The target is a halobacterial protein annotated as calcium-binding protein CcbP from Anabaena.

Target sequence: MTDRDEEREERIEMEIIVDAYTQDEQAVGWITYLEETMDFPFEVQCIEELEVSPLKKGETVRVLGMPSVEPSLRQQFVTIEWNDRKLGVPLKQLEPVEASDDTEQAVSDWHYWLNR

Starting nanobody, numbered sequentially along the chain: DVQLVESGGGLVQAGGSLRLSCAASGFTLHDYGSYWGRQAPGKGREWVSGIFGYGVSTAYASSVKGRFTISRDNAKNTLYLQMNNLKPEDTALYYCAKYVKENGRRYVYWGQGTQVTVSS

A model of the two together, with the target as the first chain:
């Protein structure tokens, strides 16, 4: 269980899902927050292997942006450059490598949300 | 002041088309995300479609995907929803919403809505 982080809880309620009354609206709040806060492009390391993703644990790739996908409170995707192609992979399997403070905050806020 | 005004609603037969507009004043639509929602009588609000990433990313609810197209004209500061192959279950008050950041805080502004009625 992740310990409660009151500063992060306030950011989620007052900035990320602000004025959202339905789950879909909350998911849209997350999409907009992540896309506007992460400084693309940035490097990430894969921290978890998933059946739906070709990434191996420890592999470093570059995130280019976010793909067009239906809003979700359970999954957010980012577009990566992999084998000279672009593909969407779950943000949950990624950890930033020497990214900006804003990018690290955004990604850590998403990880926190998933483990609440 | 900040204002969102929807138009283009009306009565249409099933299978028909409508184009909704949402004109913004007092801020620009280019920054941050915006979306269309709808609410049928006696039902909760339903998110319909959004446009994000400074216009690069779009998303749709599964119930409208393939039939509805969201777009934005930044020069006219207007958000659009093209609705094709309309069904009676699309009957609802359609409203637009916009994320705005002012003085370091995020807000959502809502329009009043435009009624869409689809007859069988």
């Amino acid at each position: 269980m992740t310990d409660r982080d009151e500063e992060r809880e306030e950011r989620i309620e007052m900035e990320i899902i602000v004025d959202a009354y339905t789950q879909d609206e909350q998911a849209v709040g997350w999409i907009t927050y992540l896309e506007e806060t992460m400084d693309f492009p940035f490097e990430v390391q894969c921290i978890e292997e998933l059946e739906v993703s070709p990434l191996k644990k420890g592999e470093t790739v570059r995130v280019l942006g976010m793909p067009s996908v239906e809003p979700s409170l359970r999954q957010q995707f980012v577009t990566i450059e992999w084998n000279d192609r672009k593909l969407g992979v779950p943000l949950k399997q990624l950890e930033p490598v020497e990214a900006s403070d804003d990018t690290e905050q955004a990604v850590s806020d998403w990880h926190y949300w998933l483990n609440r | 002041d900040v204002q969102l005004v929807e138009s283009g609603g009306g009565l249409v037969q099933a299978g028909g088309s409508l184009r909704l507009s949402c004109a913004a004043s007092g801020f620009t639509l280019h920054d941050y995300g915006s979306y269309w929602g709808r609410q049928a009588p006696g039902k909760g609000r339903e998110w319909v479609s959004g446009i994000f990433g400074y216009g690069v990313s779009t998303a749709y609810a599964s119930s409208v995907k393939g039939r509805f197209t969201i777009s934005r004209d930044n020069a006219k500061n207007t958000l659009y929803l093209q609705m094709n192959n309309l069904k009676p279950e699309d009957t609802a008050l359609y409203y637009c919403a916009k994320y705005v950041k002012e003085n370091g805080r995020r807000y959502v502004y809502w329009g009043q809505g435009t009624q869409v009625t689809v007859s069988s």

Every structure and outcome here is predicted, and none rests on a binding measurement.

## Round 1

The binder changes S to L at position 57, Y to V at 99 and R to I at 106. S57 hydrogen-bonds to target E35 and M66, Y99 rests on target V28, G29 and T32, and R106 engages target E15, T32, Y33 and E36. What word sums up the predicted effect?

Result: Decline, and a large one. No reliable binding pose emerges, so blame cannot be assigned.

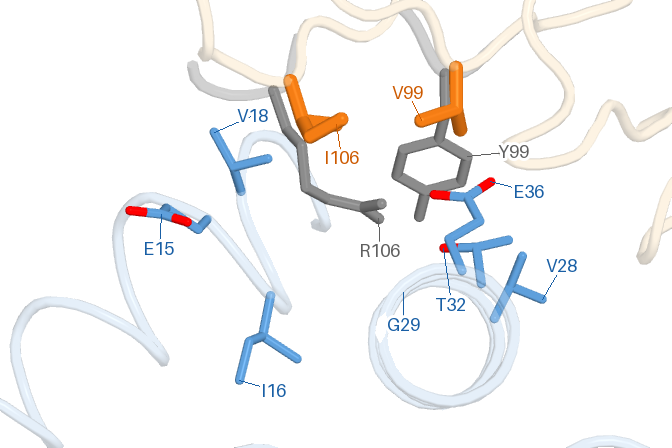
R to I at 106 and Y to V at 99 are overlaid on the earlier pose near target E15, T32 and E36, with old side chains gray, new ones orange and target residues blue. In every panel, a dashed line is a polar contact in that particular model; a bond that most other predictions lack is treated as absent in the text.

## Round 2

Binder Y32 lies against target E36, which also forms a salt bridge with binder R106, while S57 bonds to target E35 and M66. What does changing Y to L at position 32, S to T at 57 and R to L at 106 do?

Result: It greatly weakens predicted binding. The binder's placement is too uncertain to interpret.

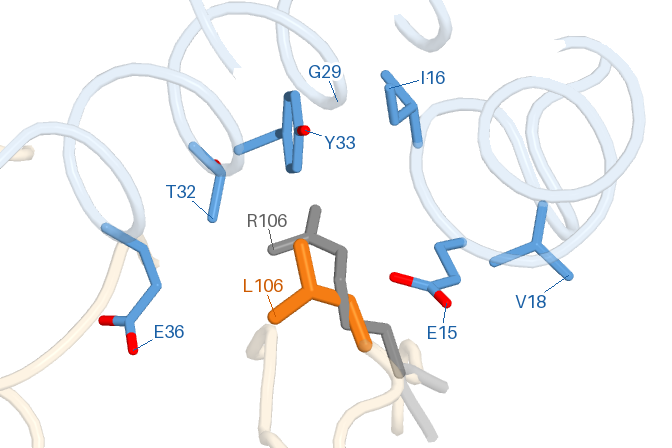
R to L at 106 appears beside target E15, T32 and E36.

## Round 3

The changes are Y to S at position 54, R to I at 106 and Y to K at 107. Y54 has no consistent contact, R106 spans target E15 and E36, and Y107 grazes target D19. Is modelled binding tighter, looser or the same?

Result: Much looser, with no dependable pose. Every variant so far loses R106, which makes it a suspect.

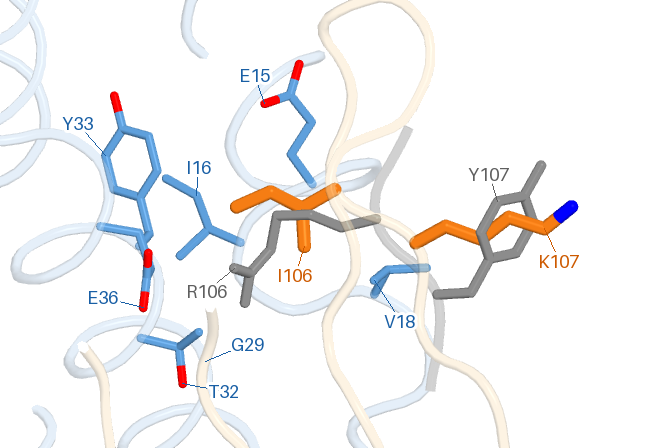
R to I at 106 and Y to K at 107 are shown with target E15 and E36.

## Round 4

This variant has Y to A at position 32, F to T at 52 and R to W at 105. Y32 touches target E36, F52 covers target V28, I31 and T32, and R105 brushes target M14. Is the prediction better, worse or a tie?

Result: Far worse. No trustworthy pose shows why, though shrinking two aromatic side chains may cost packing.

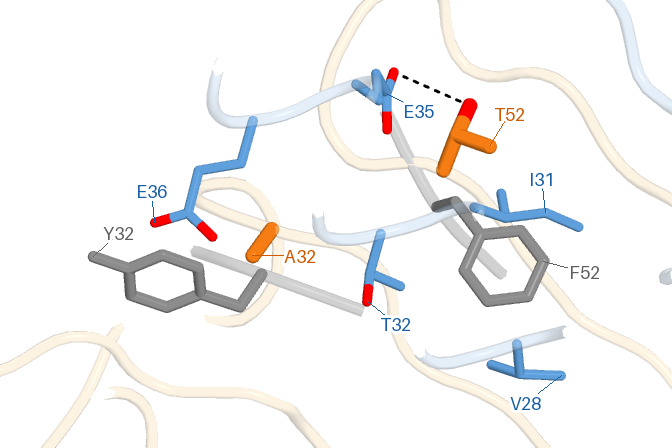
F to T at 52 and Y to A at 32 appear with target V28, I31 and E36.

## Round 5

Binder Y32 and R106 both contact target E36, whereas S34 has no regular partner. Is changing Y to L at position 32, S to A at 34 and R to L at 106 favourable?

Result: No, it is predicted to be very unfavourable. The pose is again unresolved, and again the arginine is missing.

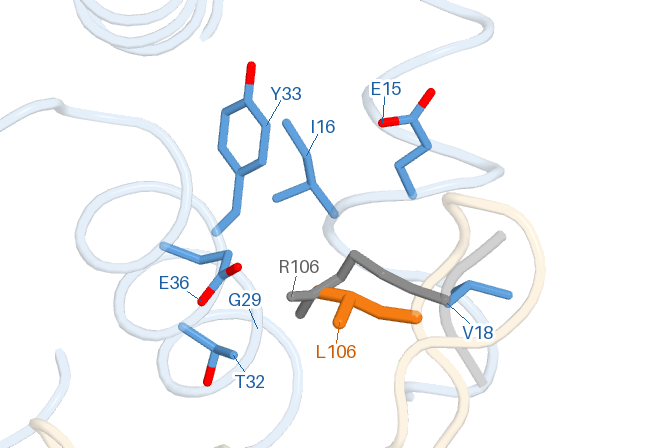
R to L at 106 is drawn among target E15, Y33 and E36.

## Round 6

The changes are R to L at position 106 and V to L at 108. R106 links target E15, T32 and E36, and V108 meets target D19 through packing and a backbone hydrogen bond. What is the expected consequence?

Result: Decline. L106 only leans on target E15, and L108 touches target D19 without the bond. A leucine side chain offers neither charge nor hydrogen bonds, probably a poor match for this acidic patch.

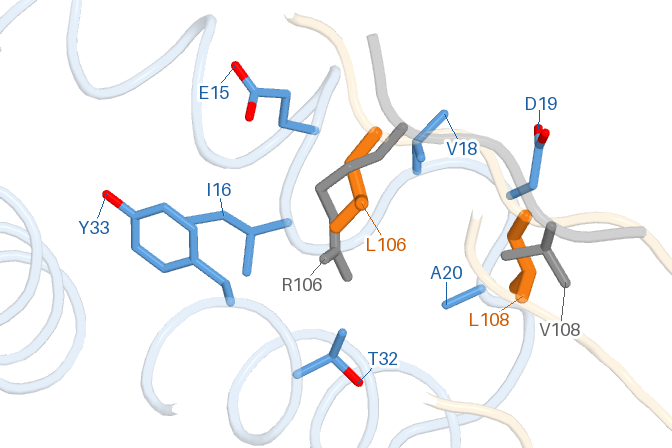
R to L at 106 and V to L at 108 are shown near target E15 and D19.

## Round 7

Binder V108, in the CDR3 loop, sits against target D19. What does V to K at position 108 do alone?

Result: It strengthens predicted binding, and this variant replaces the starting design as the reference. K108 hydrogen-bonds to the backbone of target V18 and D19 and rests on V18, while binder R105 and R106 gain contacts with target E15. Lysine likely helps by bringing a positive amine to backbone oxygens in an acidic region.

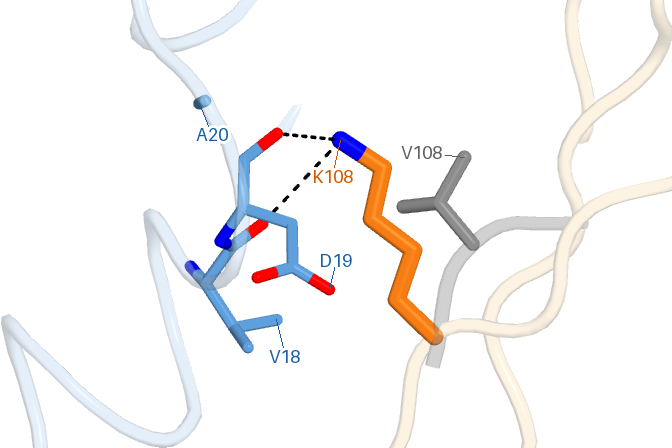
V to K at 108 appears beside target V18, D19 and A20.

## Round 8

The binder changes G to Y at position 33, G to A at 53 and Y to L at 99. The glycine backbones bond to target E36 and E35 respectively, and Y99 lies on target G29 and T32. Should we expect tighter, looser or unchanged binding?

Result: Much looser in the prediction. No credible pose remains, so crowding at the former glycines is only a guess.

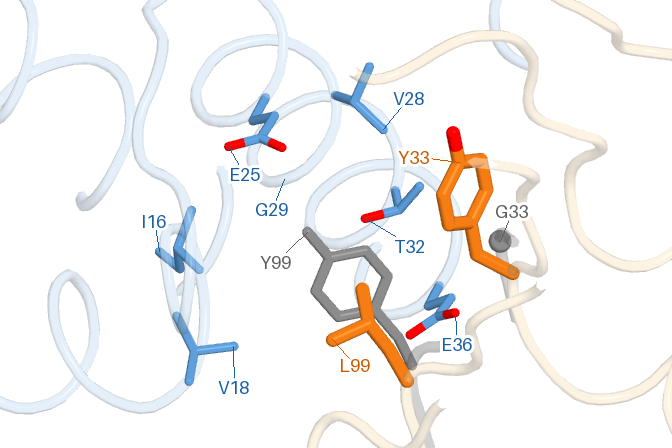
Y to L at 99 and G to Y at 33 are drawn with target G29, T32 and E36.

## Round 9

Binder Y32 touches target E36, and K108 holds the backbone of target V18 and D19. Does Y to K at position 32 with K to Q at 108 come out better, worse or tied?

Result: Worse, as computed. K32 still touches target E36, but Q108 lies on target D19 without the lysine's hydrogen bonds, and contacts with target E15 thin out. Undoing the previous gain is the likelier cause.

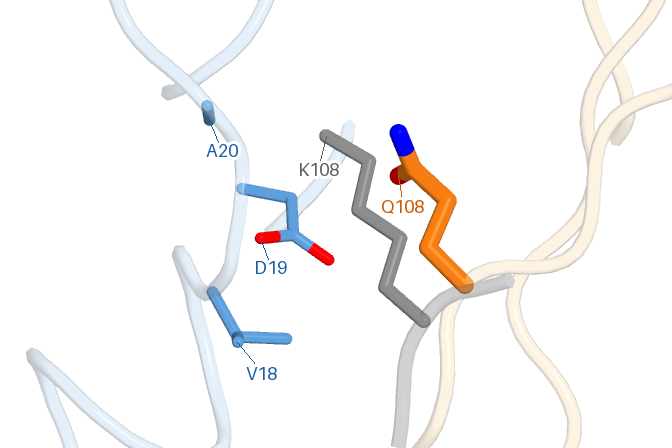
K to Q at 108 is shown against target V18 and D19.

## Round 10

Binder F52 covers target V28, I31, T32 and P71, while T58 now has no lasting contact. Would you call F to L at position 52 with T to Y at 58 favourable?

Result: Yes, the prediction is favourable, and both changes enter the reference. L52 settles against target E35, and Y58 skims target S68. These modest contacts do not explain the gain.

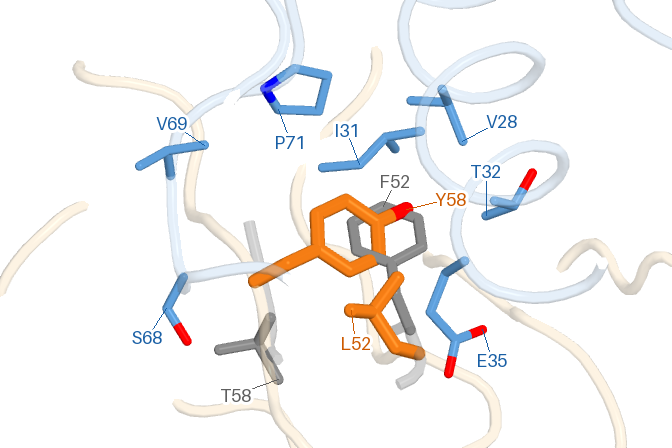
F to L at 52 and T to Y at 58 appear near target I31, E35 and S68.

## Round 11

The changes are Y to L at position 32, Y to R at 54 and S to Q at 57. Y32 touches target E36, Y54 meets target E35 through packing and a backbone bond, and S57 now only grazes target S68. Which word describes the predicted effect?

Result: Improvement, and all three are carried forward. L32 keeps its contact, R54 keeps the backbone bond, and Q57 presses on target S68. Binder Y95 also gains a hydrogen bond to target E25. Glutamine's reach and arginine's charge may both help, but neither is isolated.

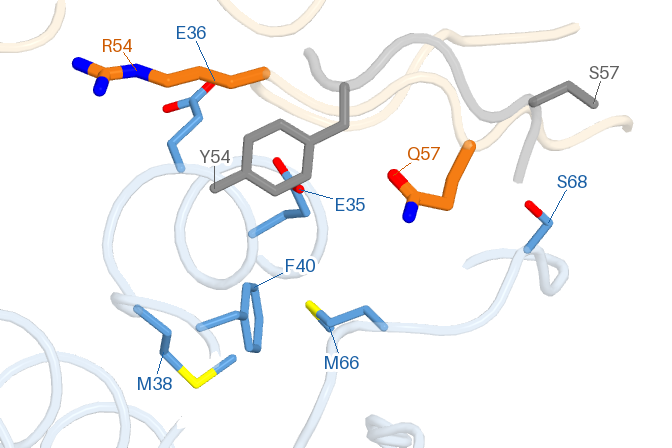
Y to R at 54 and S to Q at 57 are shown with target E35, E36 and S68.

## Round 12

Binder D31 has no stable partner, Y58's backbone bonds to target S68, and R106 bonds to target E15, I16, T32 and E36. What happens with D to T at position 31, Y to T at 58 and R to L at 106?

Result: Predicted binding weakens. T31 brushes target E36, and T58 loses the backbone bond. L106 still nestles against target E15, T32 and Y33 but lacks the salt bridge and side-chain hydrogen bonds, suggesting that packing alone falls short.

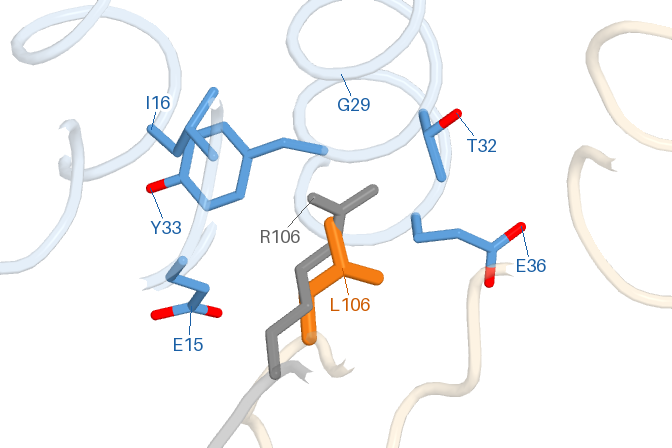
R to L at 106 sits among target E15, T32 and Y33.

## Round 13

The changes are G to W at position 53 and R to N at 54. G53 lightly touches target T32, E35 and E36, and R54's backbone bonds to E35. What is the verdict on modelled binding: tighter, looser or the same?

Result: Looser. W53 spreads over target I31, E35, M66, S68 and V69, and N54 keeps the bond. However, binder G33 and G55 lose their backbone bonds to target E36 and E35, so the bulky ring may displace the loops.

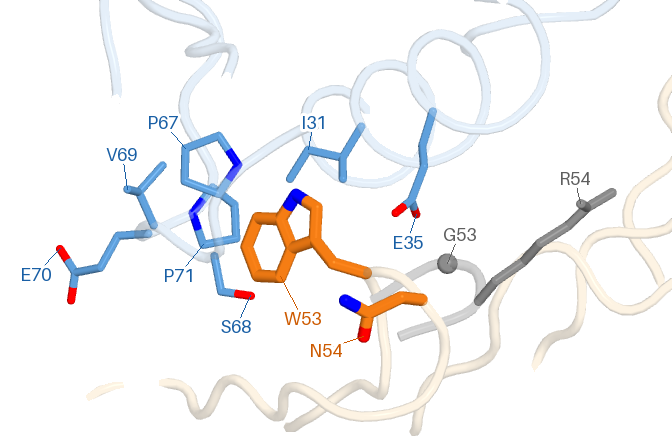
G to W at 53 and R to N at 54 appear near target I31, E35 and S68, with the old binder overlaid on the new pose.

## Round 14

The backbones of binder G33 and Y58 bond to target E36 and S68 respectively. Is G to A at position 33 with Y to T at 58 better, worse or a tie?

Result: Worse, by prediction. A33 touches target T32, but both bonds vanish, as does that from binder G55 to target E35. Even a methyl group may hinder close approach here.

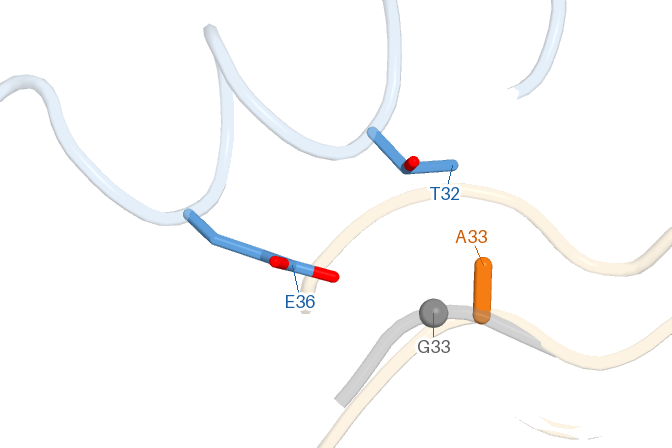
G to A at 33 is drawn beside target T32 and E36.

## Round 15

G to A at position 33 and Y to T at 58 now come with R to W at 106. The first two original residues bond to target E36 and S68, and R106 bridges target E15 and E36. Is this combination favourable?

Result: No, it is computed to be strongly unfavourable. W106 lies against target E15, T32, Y33 and E36 without polar bonds. Only this change separates the variant from round 14, so the deeper decline points to position 106, probably through those lost bonds.

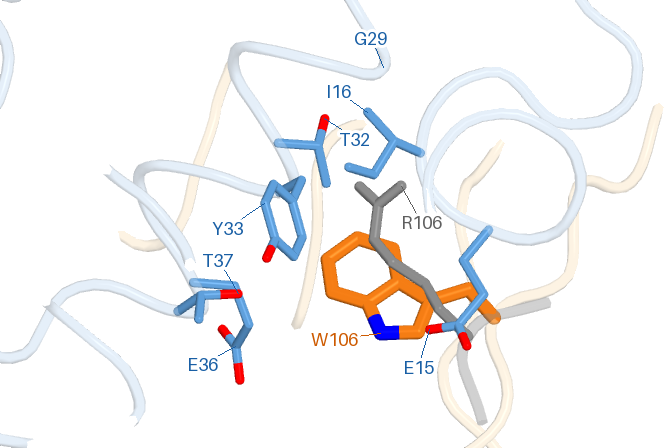
R to W at 106 is shown among target E15, Y33 and E36.

## Round 16

The changes are V to G at position 56, Y to T at 58 and Y to K at 107. Only Y58 has a persistent contact, its backbone bond to target S68. What is the expected consequence?

Result: Improvement, giving a new reference. G56 and K107 find no steady partner and T58 just reaches target S68, but binder Q57 and K108 gain packing with target P67 and D19 respectively. The benefit may be indirect, through loop flexibility or added positive charge.

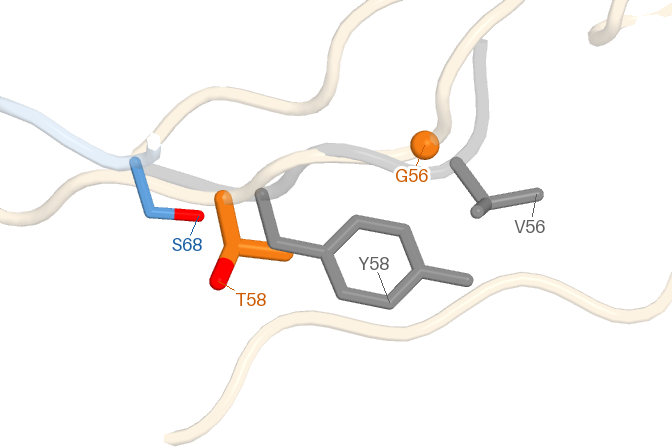
Y to T at 58 and V to G at 56 appear with target S68.

## Round 17

Binder R54 now bonds to the backbone of target E35, E36 and M38, R106 to that of target E15 and I16, and K108 to that of target V18 and D19. What does changing R to S at position 54, R to I at 106 and K to L at 108 do?

Result: It sharply weakens predicted binding. S54 loses steady contact, while I106 and L108 retain only packing. Removing three positive hydrogen-bond donors likely outweighs a new salt bridge from binder K101 to target E36.

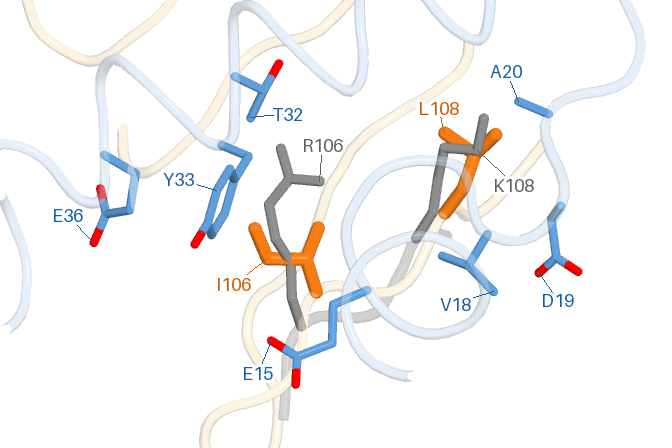
R to I at 106 and K to L at 108 are drawn near target E15, D19 and Y33.

## Round 18

Binder Y35 rests on target V28, and G53 grazes target E35. With Y to D at position 35 and G to N at 53, is modelled binding tighter, looser or the same?

Result: Much looser. D35 and N53 scarcely reach those partners, and binder L52 and Y99 lose their packing with target T32. Aspartate probably suits neither the nonpolar valine nor the acidic surroundings, though N53 may share the blame.

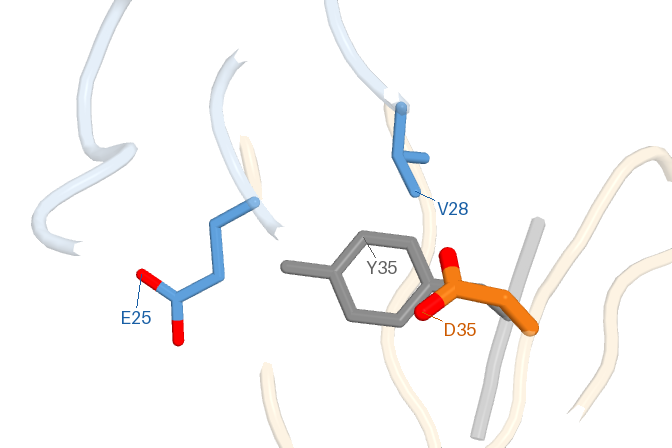
Y to D at 35 is shown beside target E25 and V28.

## What the target wants

The round 16 design is the best overall, predicted to bind far better than the start. It carries Y to L at position 32, F to L at 52, Y to R at 54, V to G at 56, S to Q at 57, Y to K at 107 and V to K at 108.

Final sequence: DVQLVESGGGLVQAGGSLRLSCAASGFTLHDLGSYWGRQAPGKGREWVSGILGRGGQTAYASSVKGRFTISRDNAKNTLYLQMNNLKPEDTALYYCAKYVKENGRRKKYWGQGTQVTVSS

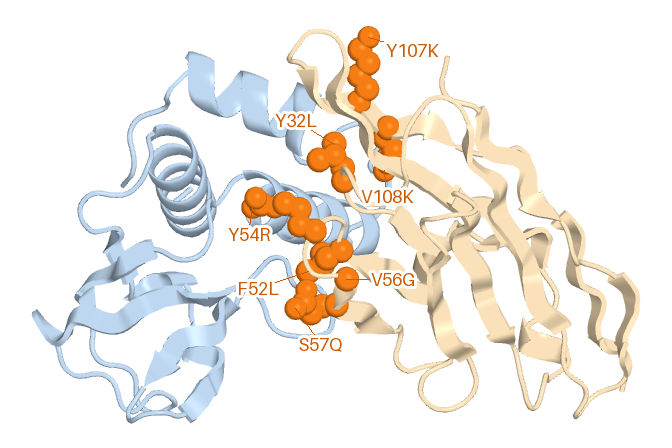
The final complex shows the target in pale blue, the binder in pale orange and side chains that differ from the start as orange spheres.

The predictions favour long, positive side chains that hydrogen-bond to this acidic target's backbone. Binder R106, which also pairs with target E36, and K108 have the clearest support, while R54 appears to act similarly. The best design accommodates leucine at binder positions 32 and 52 and glutamine at 57, and retains Y35 and Y99 against the target helix bearing V28 and T32. Binder framework residues R45, W47 and W110 also make contacts but go untested.

The predictions argue against hydrophobic replacements for R106 or K108 and, less certainly because the changes come in groups, against an acid at binder position 35 or anything larger than glycine at 33 and 53.